# Fitting a helical minibinder to a STAS/SEC14 domain

The site on this target, a STAS/SEC14 domain-containing protein from Hymenobacteraceae, mixes greasy side chains with acidic ones and with exposed loop backbone. A binder has to cover the nonpolar surface without leaving polar groups cut off from water and unpaired. Everything said here about structures and binding was computed, not measured.

Target sequence: MQKKELKKANGDVYFEAERLPDNSYILINWIGTQTLESVVMGGNHVLAMLREKPCIAVINSNQELVGPWDVAVNYLANKWAPAAHALGLKYFAHIISPGIFGQRSFEQFEKSVLVPLTVKQFEGKPEAERWLSEQESINTL

Starting binder, 87 residues: NNPLQRAVSRAYRERLKELMREHGVERGGGDSPETDAKILELEAEAMREVVLEYAPDATPGFVQSYLDISEHRAEEFLAELRAAAAQ

Each candidate was made from the working design, the best so far, and compared with it.

## The first helix and its neighbours

The first candidate carried Arg6Val, in the binder's first helix, where arginine lay against the target's Ile31. It was predicted to bind much more weakly and could not be placed reliably on the target. Short, branched valine probably lacked arginine's reach, as well as its charge near an acidic surface.

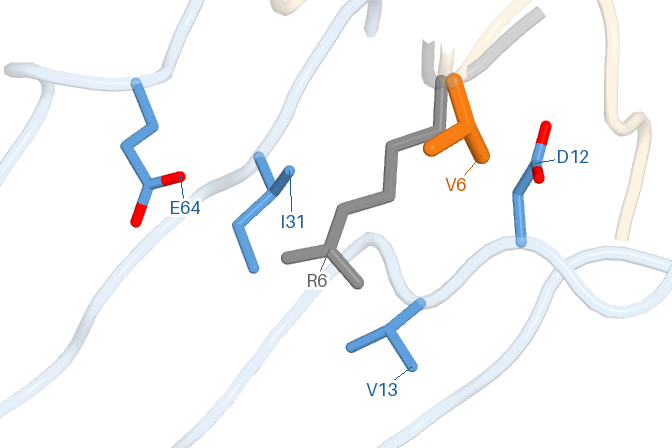
Arg6Val overlaid on the earlier pose near target Ile31 and Glu64, with the old side chain gray, the new one orange and target residues blue. Here and below, any dashes link polar atoms that lie close in one sampled model; the text goes by what most predictions agree on, which may be fewer bonds.

The next combined Arg6Met, Arg27Tyr and Tyr66Leu. Binder Arg6 had touched target Ile31, Arg27 had hydrogen-bonded to the backbone of target Pro98, and Tyr66 had rested on target Val66. Predicted affinity fell sharply, and no dependable pose emerged. Two positive charges and an aromatic ring went together, so no single loss could be blamed.

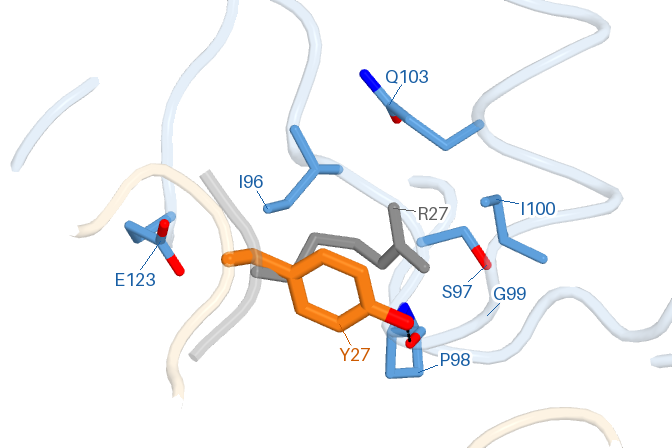
Arg27Tyr beside target Pro98, Gly99, Ile100 and Gln103.

Asn2Ser changed a residue near the binder's N terminus that only grazed target Asp12. The candidate was predicted to bind more weakly, with its placement uncertain. So faint a contact did not explain the result.

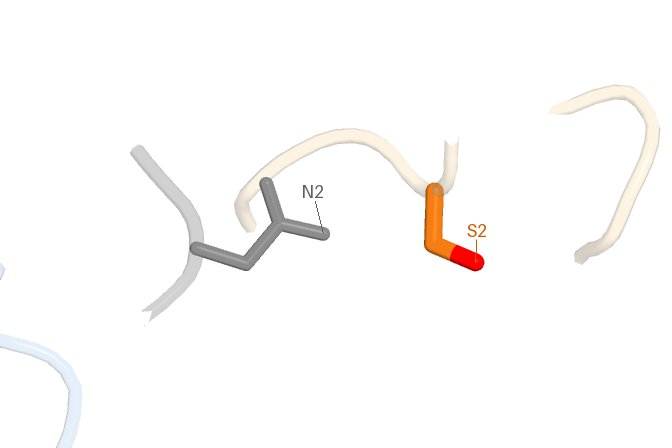
Asn2Ser overlaid on the earlier pose, with no target residue close enough to draw.

Arg6Tyr, Ser9Gln and Arg13Glu came together in the first helix. Arg6 had met target Ile31, Ser9 had brushed target Gly32 and Val66, and Arg13 had lain against target Gln63 and Pro98. Predicted affinity decreased greatly, leaving no trustworthy pose. Removing two arginines and adding an acid near target Glu64 may have caused repulsion, though the substitutions were not separated.

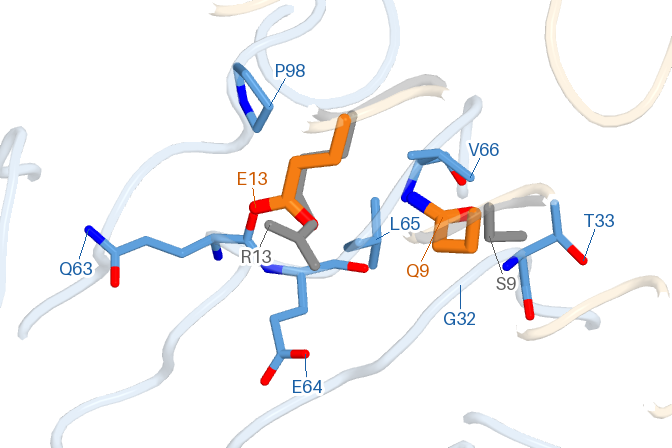
Arg13Glu and Ser9Gln overlaid on the earlier pose near target Gln63, Glu64, Val66 and Pro98.

Asn1His replaced the binder's first residue, which touched target Asn10 and shared a backbone hydrogen bond with it. Predicted affinity was essentially unchanged. His1 kept no lasting contact, but binder Ser9 and Arg13 now met target Val66, and Arg13 hydrogen-bonded to the backbone of target Gln63. These gains may have offset the loss; the substitution was not kept.

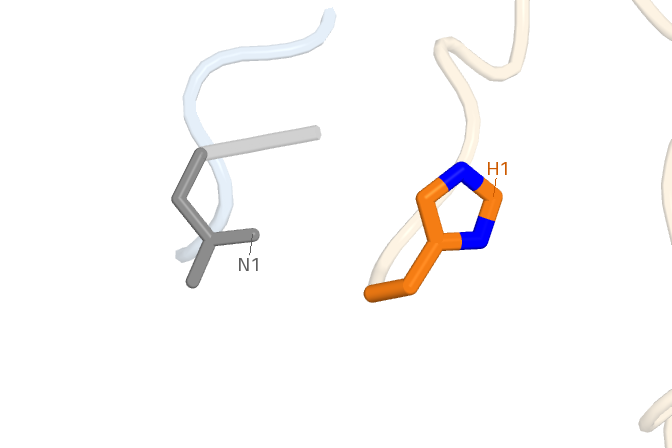
Asn1His with the old binder overlaid on the new pose, and no target residue close enough to draw.

Arg6Gln again altered the binder side chain lying on target Ile31. This candidate was predicted to bind far more weakly and found no convincing pose. Every replacement at position 6 had been uncharged, suggesting that arginine's charge mattered along with its length.

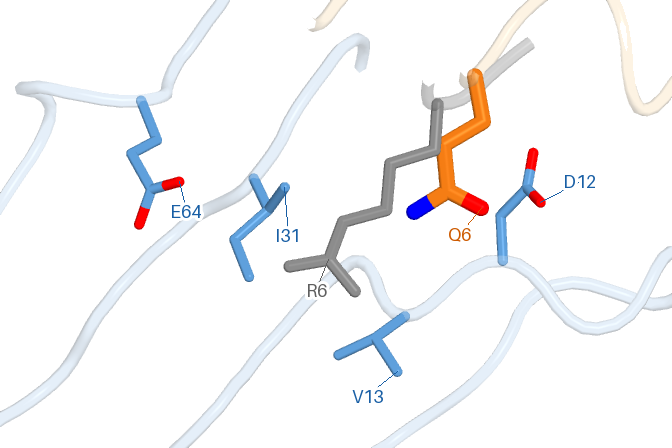
Arg6Gln near target Asp12, Val13, Ile31 and Glu64.

## The third helix and the helices beside it

Ser65Asp changed a third-helix residue that sat against target Thr33. Predicted affinity decreased, and the binder's position became uncertain. A carboxylate is costly to strip of water, and threonine offered no countercharge, which may account for the loss.

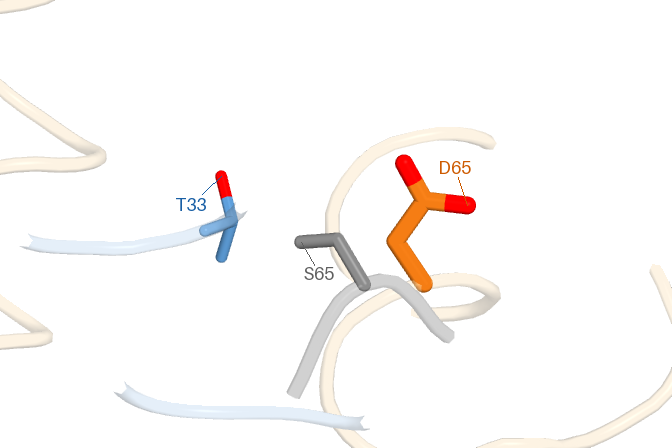
Ser65Asp overlaid on the earlier pose beside target Thr33.

Lys17Arg, Ile39Phe and Asp68Glu altered one residue in each binder helix. Lys17 had no persistent partner, Ile39 skimmed target Ile100, and Asp68 leaned on target Phe101. The candidate was predicted to bind much more weakly, without a reliable pose. All three side chains grew, so crowding was plausible, but its source was unknown.

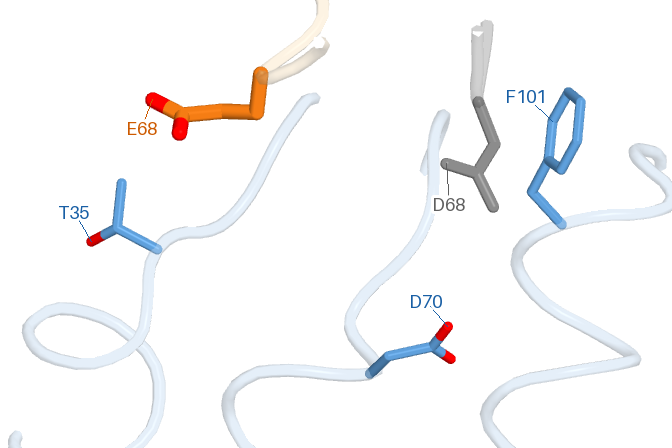
Asp68Glu overlaid on the earlier pose near target Thr35, Asp70 and Phe101.

Leu67Phe put a ring where the binder's leucine had made only glancing contact with target Phe101. Predicted affinity went down, and no clear placement was found. Aromatic rings can pair well, but this one may have disturbed the binder's own helix packing.

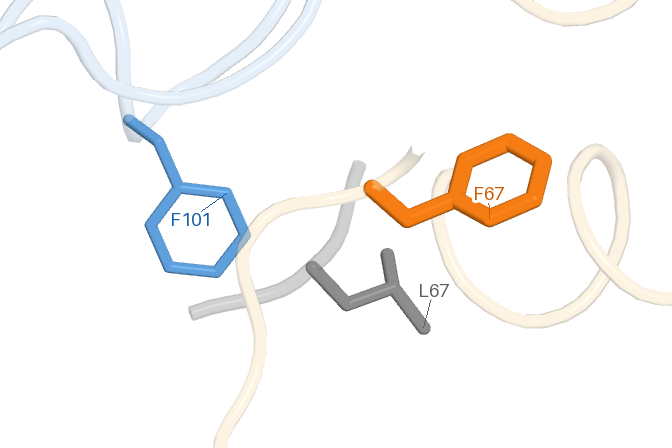
Leu67Phe overlaid on the earlier pose near target Phe101.

Tyr66Asn exchanged the binder ring that covered target Val66 for a small amide. It was predicted to bind more weakly, with no settled pose. Like the earlier leucine, asparagine probably could not supply tyrosine's broad packing face. The starting binder remained the working design.

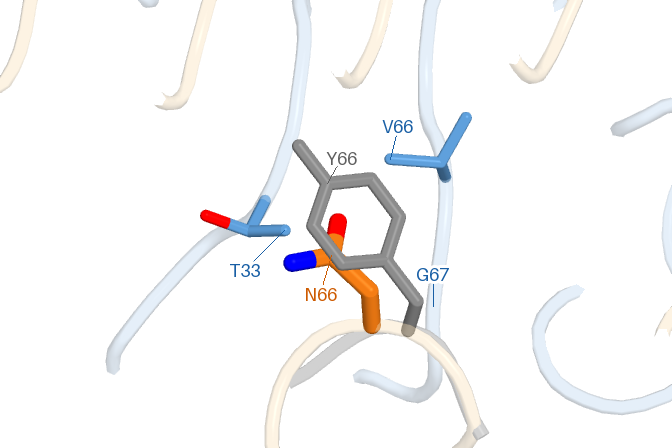
Tyr66Asn overlaid on the earlier pose near target Thr33, Val66 and Gly67.

## Along the target's Glu64 and Pro98 loops

Ser9Ala removed a hydroxyl from the first helix, where serine lightly touched target Gly32 and Val66. Predicted affinity increased greatly, and this became the working design. Ala9 nestled against target Glu64. Elsewhere, binder Asn2 hydrogen-bonded to the backbone of target Val13, while binder Lys17 and Ile39 settled onto target Pro98 and Ile100, respectively. Alanine favors helices and has no hydroxyl to satisfy, so it probably let this helix seat more closely.

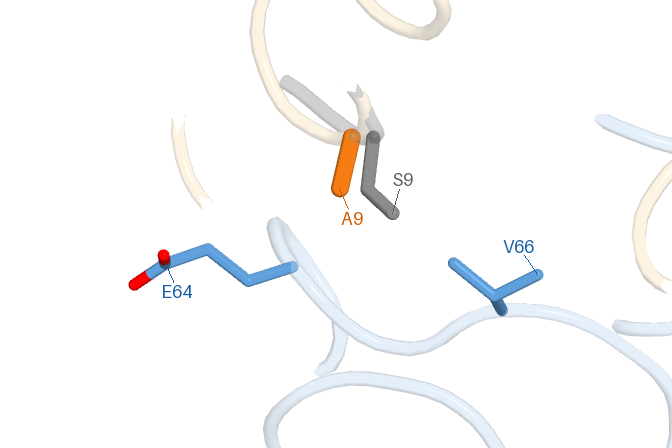
Ser9Ala beside target Glu64 and Val66, with the old binder overlaid on the new pose.

Arg27Ser shortened a binder loop residue that, in the new working design, lay against target Gln103. The candidate was predicted to bind more tightly and was carried forward. Ser27 only brushed target Ile96, Pro98, Gln103 and Gln121, but binder Lys17 gained a hydrogen bond to the backbone of target Glu123, and binder Ile39 reached target Gly99. A small residue may have made room that neither arginine nor the earlier tyrosine could give.

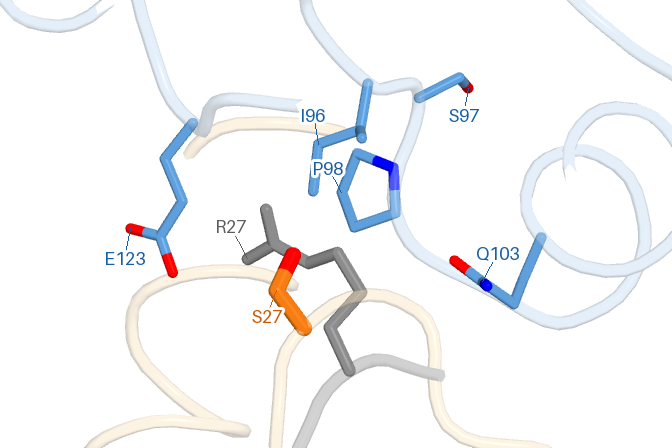
Arg27Ser near target Ile96, Ser97, Pro98, Gln103 and Glu123.

## The second helix

Met47Lys introduced a charge at a binder position with no consistent target contact. Predicted affinity dropped steeply, and the complex could no longer be modelled with confidence. Lost contacts did not explain this; lysine may have been poorly tolerated in a nonpolar space near target Val66 or within the binder itself.

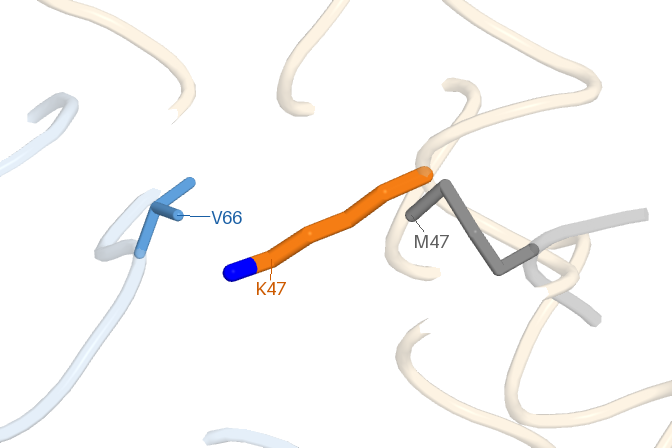
Met47Lys near target Val66.

Leu40Ala trimmed a residue that had touched target Phe101 at the start but had no steady partner in the working design. It was predicted to bind more weakly. Ala40 made no lasting contact either, so leucine's contribution may have been indirect, perhaps bracing its neighbours. Both Met47 and Leu40 stayed.

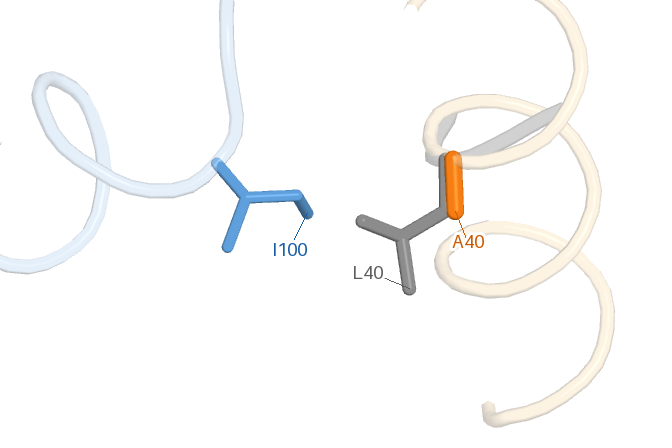
Leu40Ala near target Ile100.

## The first helix and the binder's loops

Gln5Ala shortened a first-helix side chain that grazed target Asp12 and Gly32. Predicted affinity decreased, and glutamine was retained. Ala5 had no regular partner, and was perhaps too short to reach the target in this pose.

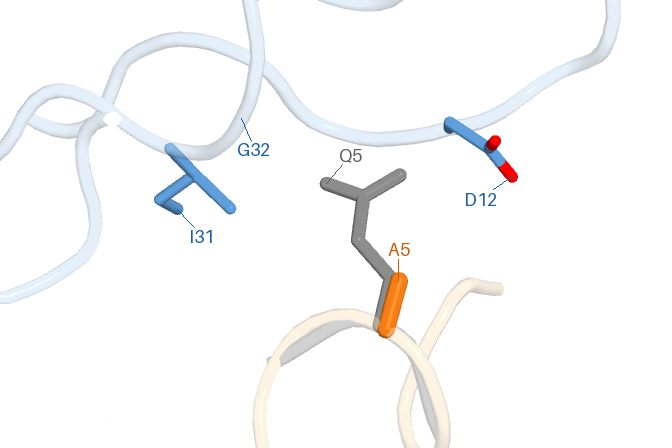
Gln5Ala near target Asp12, Ile31 and Gly32.

Arg10Lys altered a binder residue that both lay against target Glu64 and formed a salt bridge with it. The candidate was predicted to bind far more weakly and was set aside. Lys10 held no steady contact, and binder Ala9 also lost its hold on target Glu64. Charge alone seemed insufficient: arginine's flat guanidinium group reaches farther and can offer a carboxylate two hydrogen bonds at once.

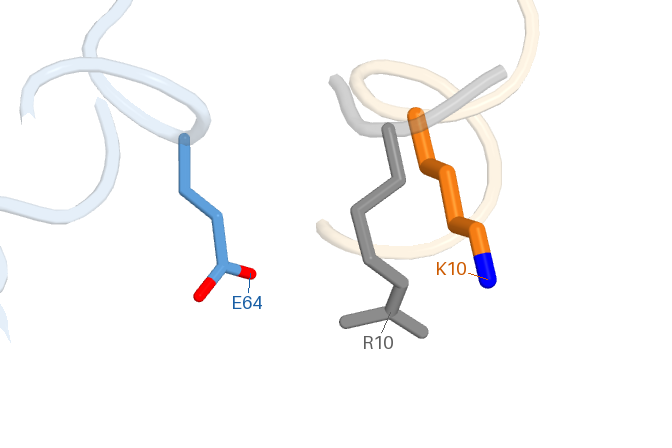
Arg10Lys beside target Glu64.

Asn1Arg, Gln5Ala and Gly29Pro were made together. Binder Asn1 and Gln5 had skimmed target Asp12, Gln5 had also brushed target Gly32, and loop residue Gly29 had just reached target Gln103 and Glu107. Predicted affinity increased, and all three were kept.

The binder shifted on the target. Arg1 had no steady partner, Ala5 now pressed on target Asp12, and Pro29 lay across target Gly99, Ile100 and Gln103. Binder Tyr12 met target Val66, Leu40 met target Phe101, and Glu43 hydrogen-bonded to the backbone of that phenylalanine. Binder Ala9 and Arg10 lost their contacts with target Glu64, including the salt bridge. Proline may have stiffened the loop while adding nonpolar surface, but its effect was not isolated. Gln5Ala, unfavorable alone, apparently depended on its context.

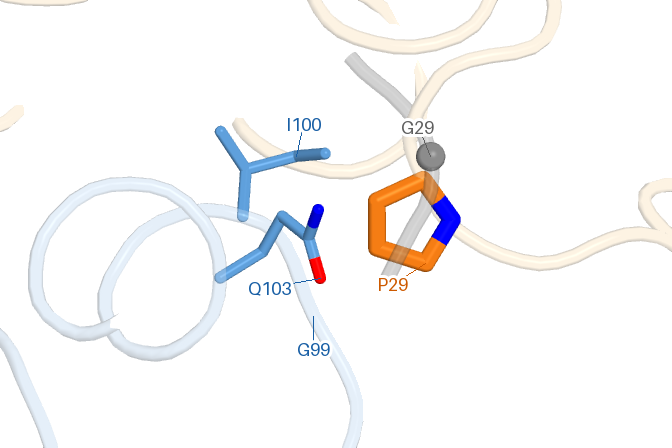
Gly29Pro beside target Gly99, Ile100 and Gln103.

## What the target asks of a binder

That candidate was the best overall, carrying Asn1Arg, Gln5Ala, Ser9Ala, Arg27Ser and Gly29Pro. Its interface was modelled confidently, and it was predicted to bind far more tightly than the starting binder.

Final binder: RNPLARAVARAYRERLKELMREHGVESGPGDSPETDAKILELEAEAMREVVLEYAPDATPGFVQSYLDISEHRAEEFLAELRAAAAQ

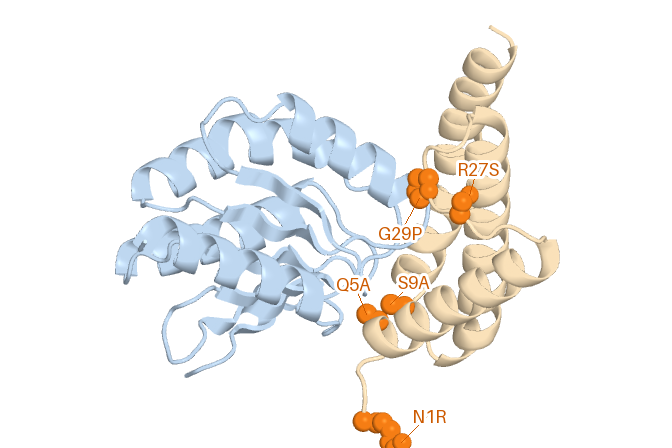
The whole final complex, with the target pale blue, the binder pale orange and side chains that differ from the start shown as orange spheres.

The predictions favored nonpolar cover for the target's hydrophobic patches. Binder Pro29, Ile39, Leu40, Met47, Ile69 and Phe77 surrounded target Ile100 and Phe101, whose backbone hydrogen-bonded to binder Glu43. Binder Tyr12, Met47 and Tyr66 covered target Val66, while binder Arg13 and Leu16 lay on target Pro98. Several of these positions were never varied, so their roles rested on the model alone.

Around those patches, the predictions favored matched polar groups. Binder Arg6 lay on target Ile31 and formed salt bridges with target Glu16 and Glu64. Binder Arg73 paired with target Asp70, binder Glu80 with target Arg104, and binder Ser65 hydrogen-bonded to target Thr33. Arginine was also preferred to lysine at binder position 10, though that was tested before the pose shifted.

Small side chains were favored at binder positions 9 and 27. The predictions argued against an uncharged residue at 6, alanine at 40, lysine at 47, aspartate at 65, a small polar residue at 66 and a bulky ring at 67.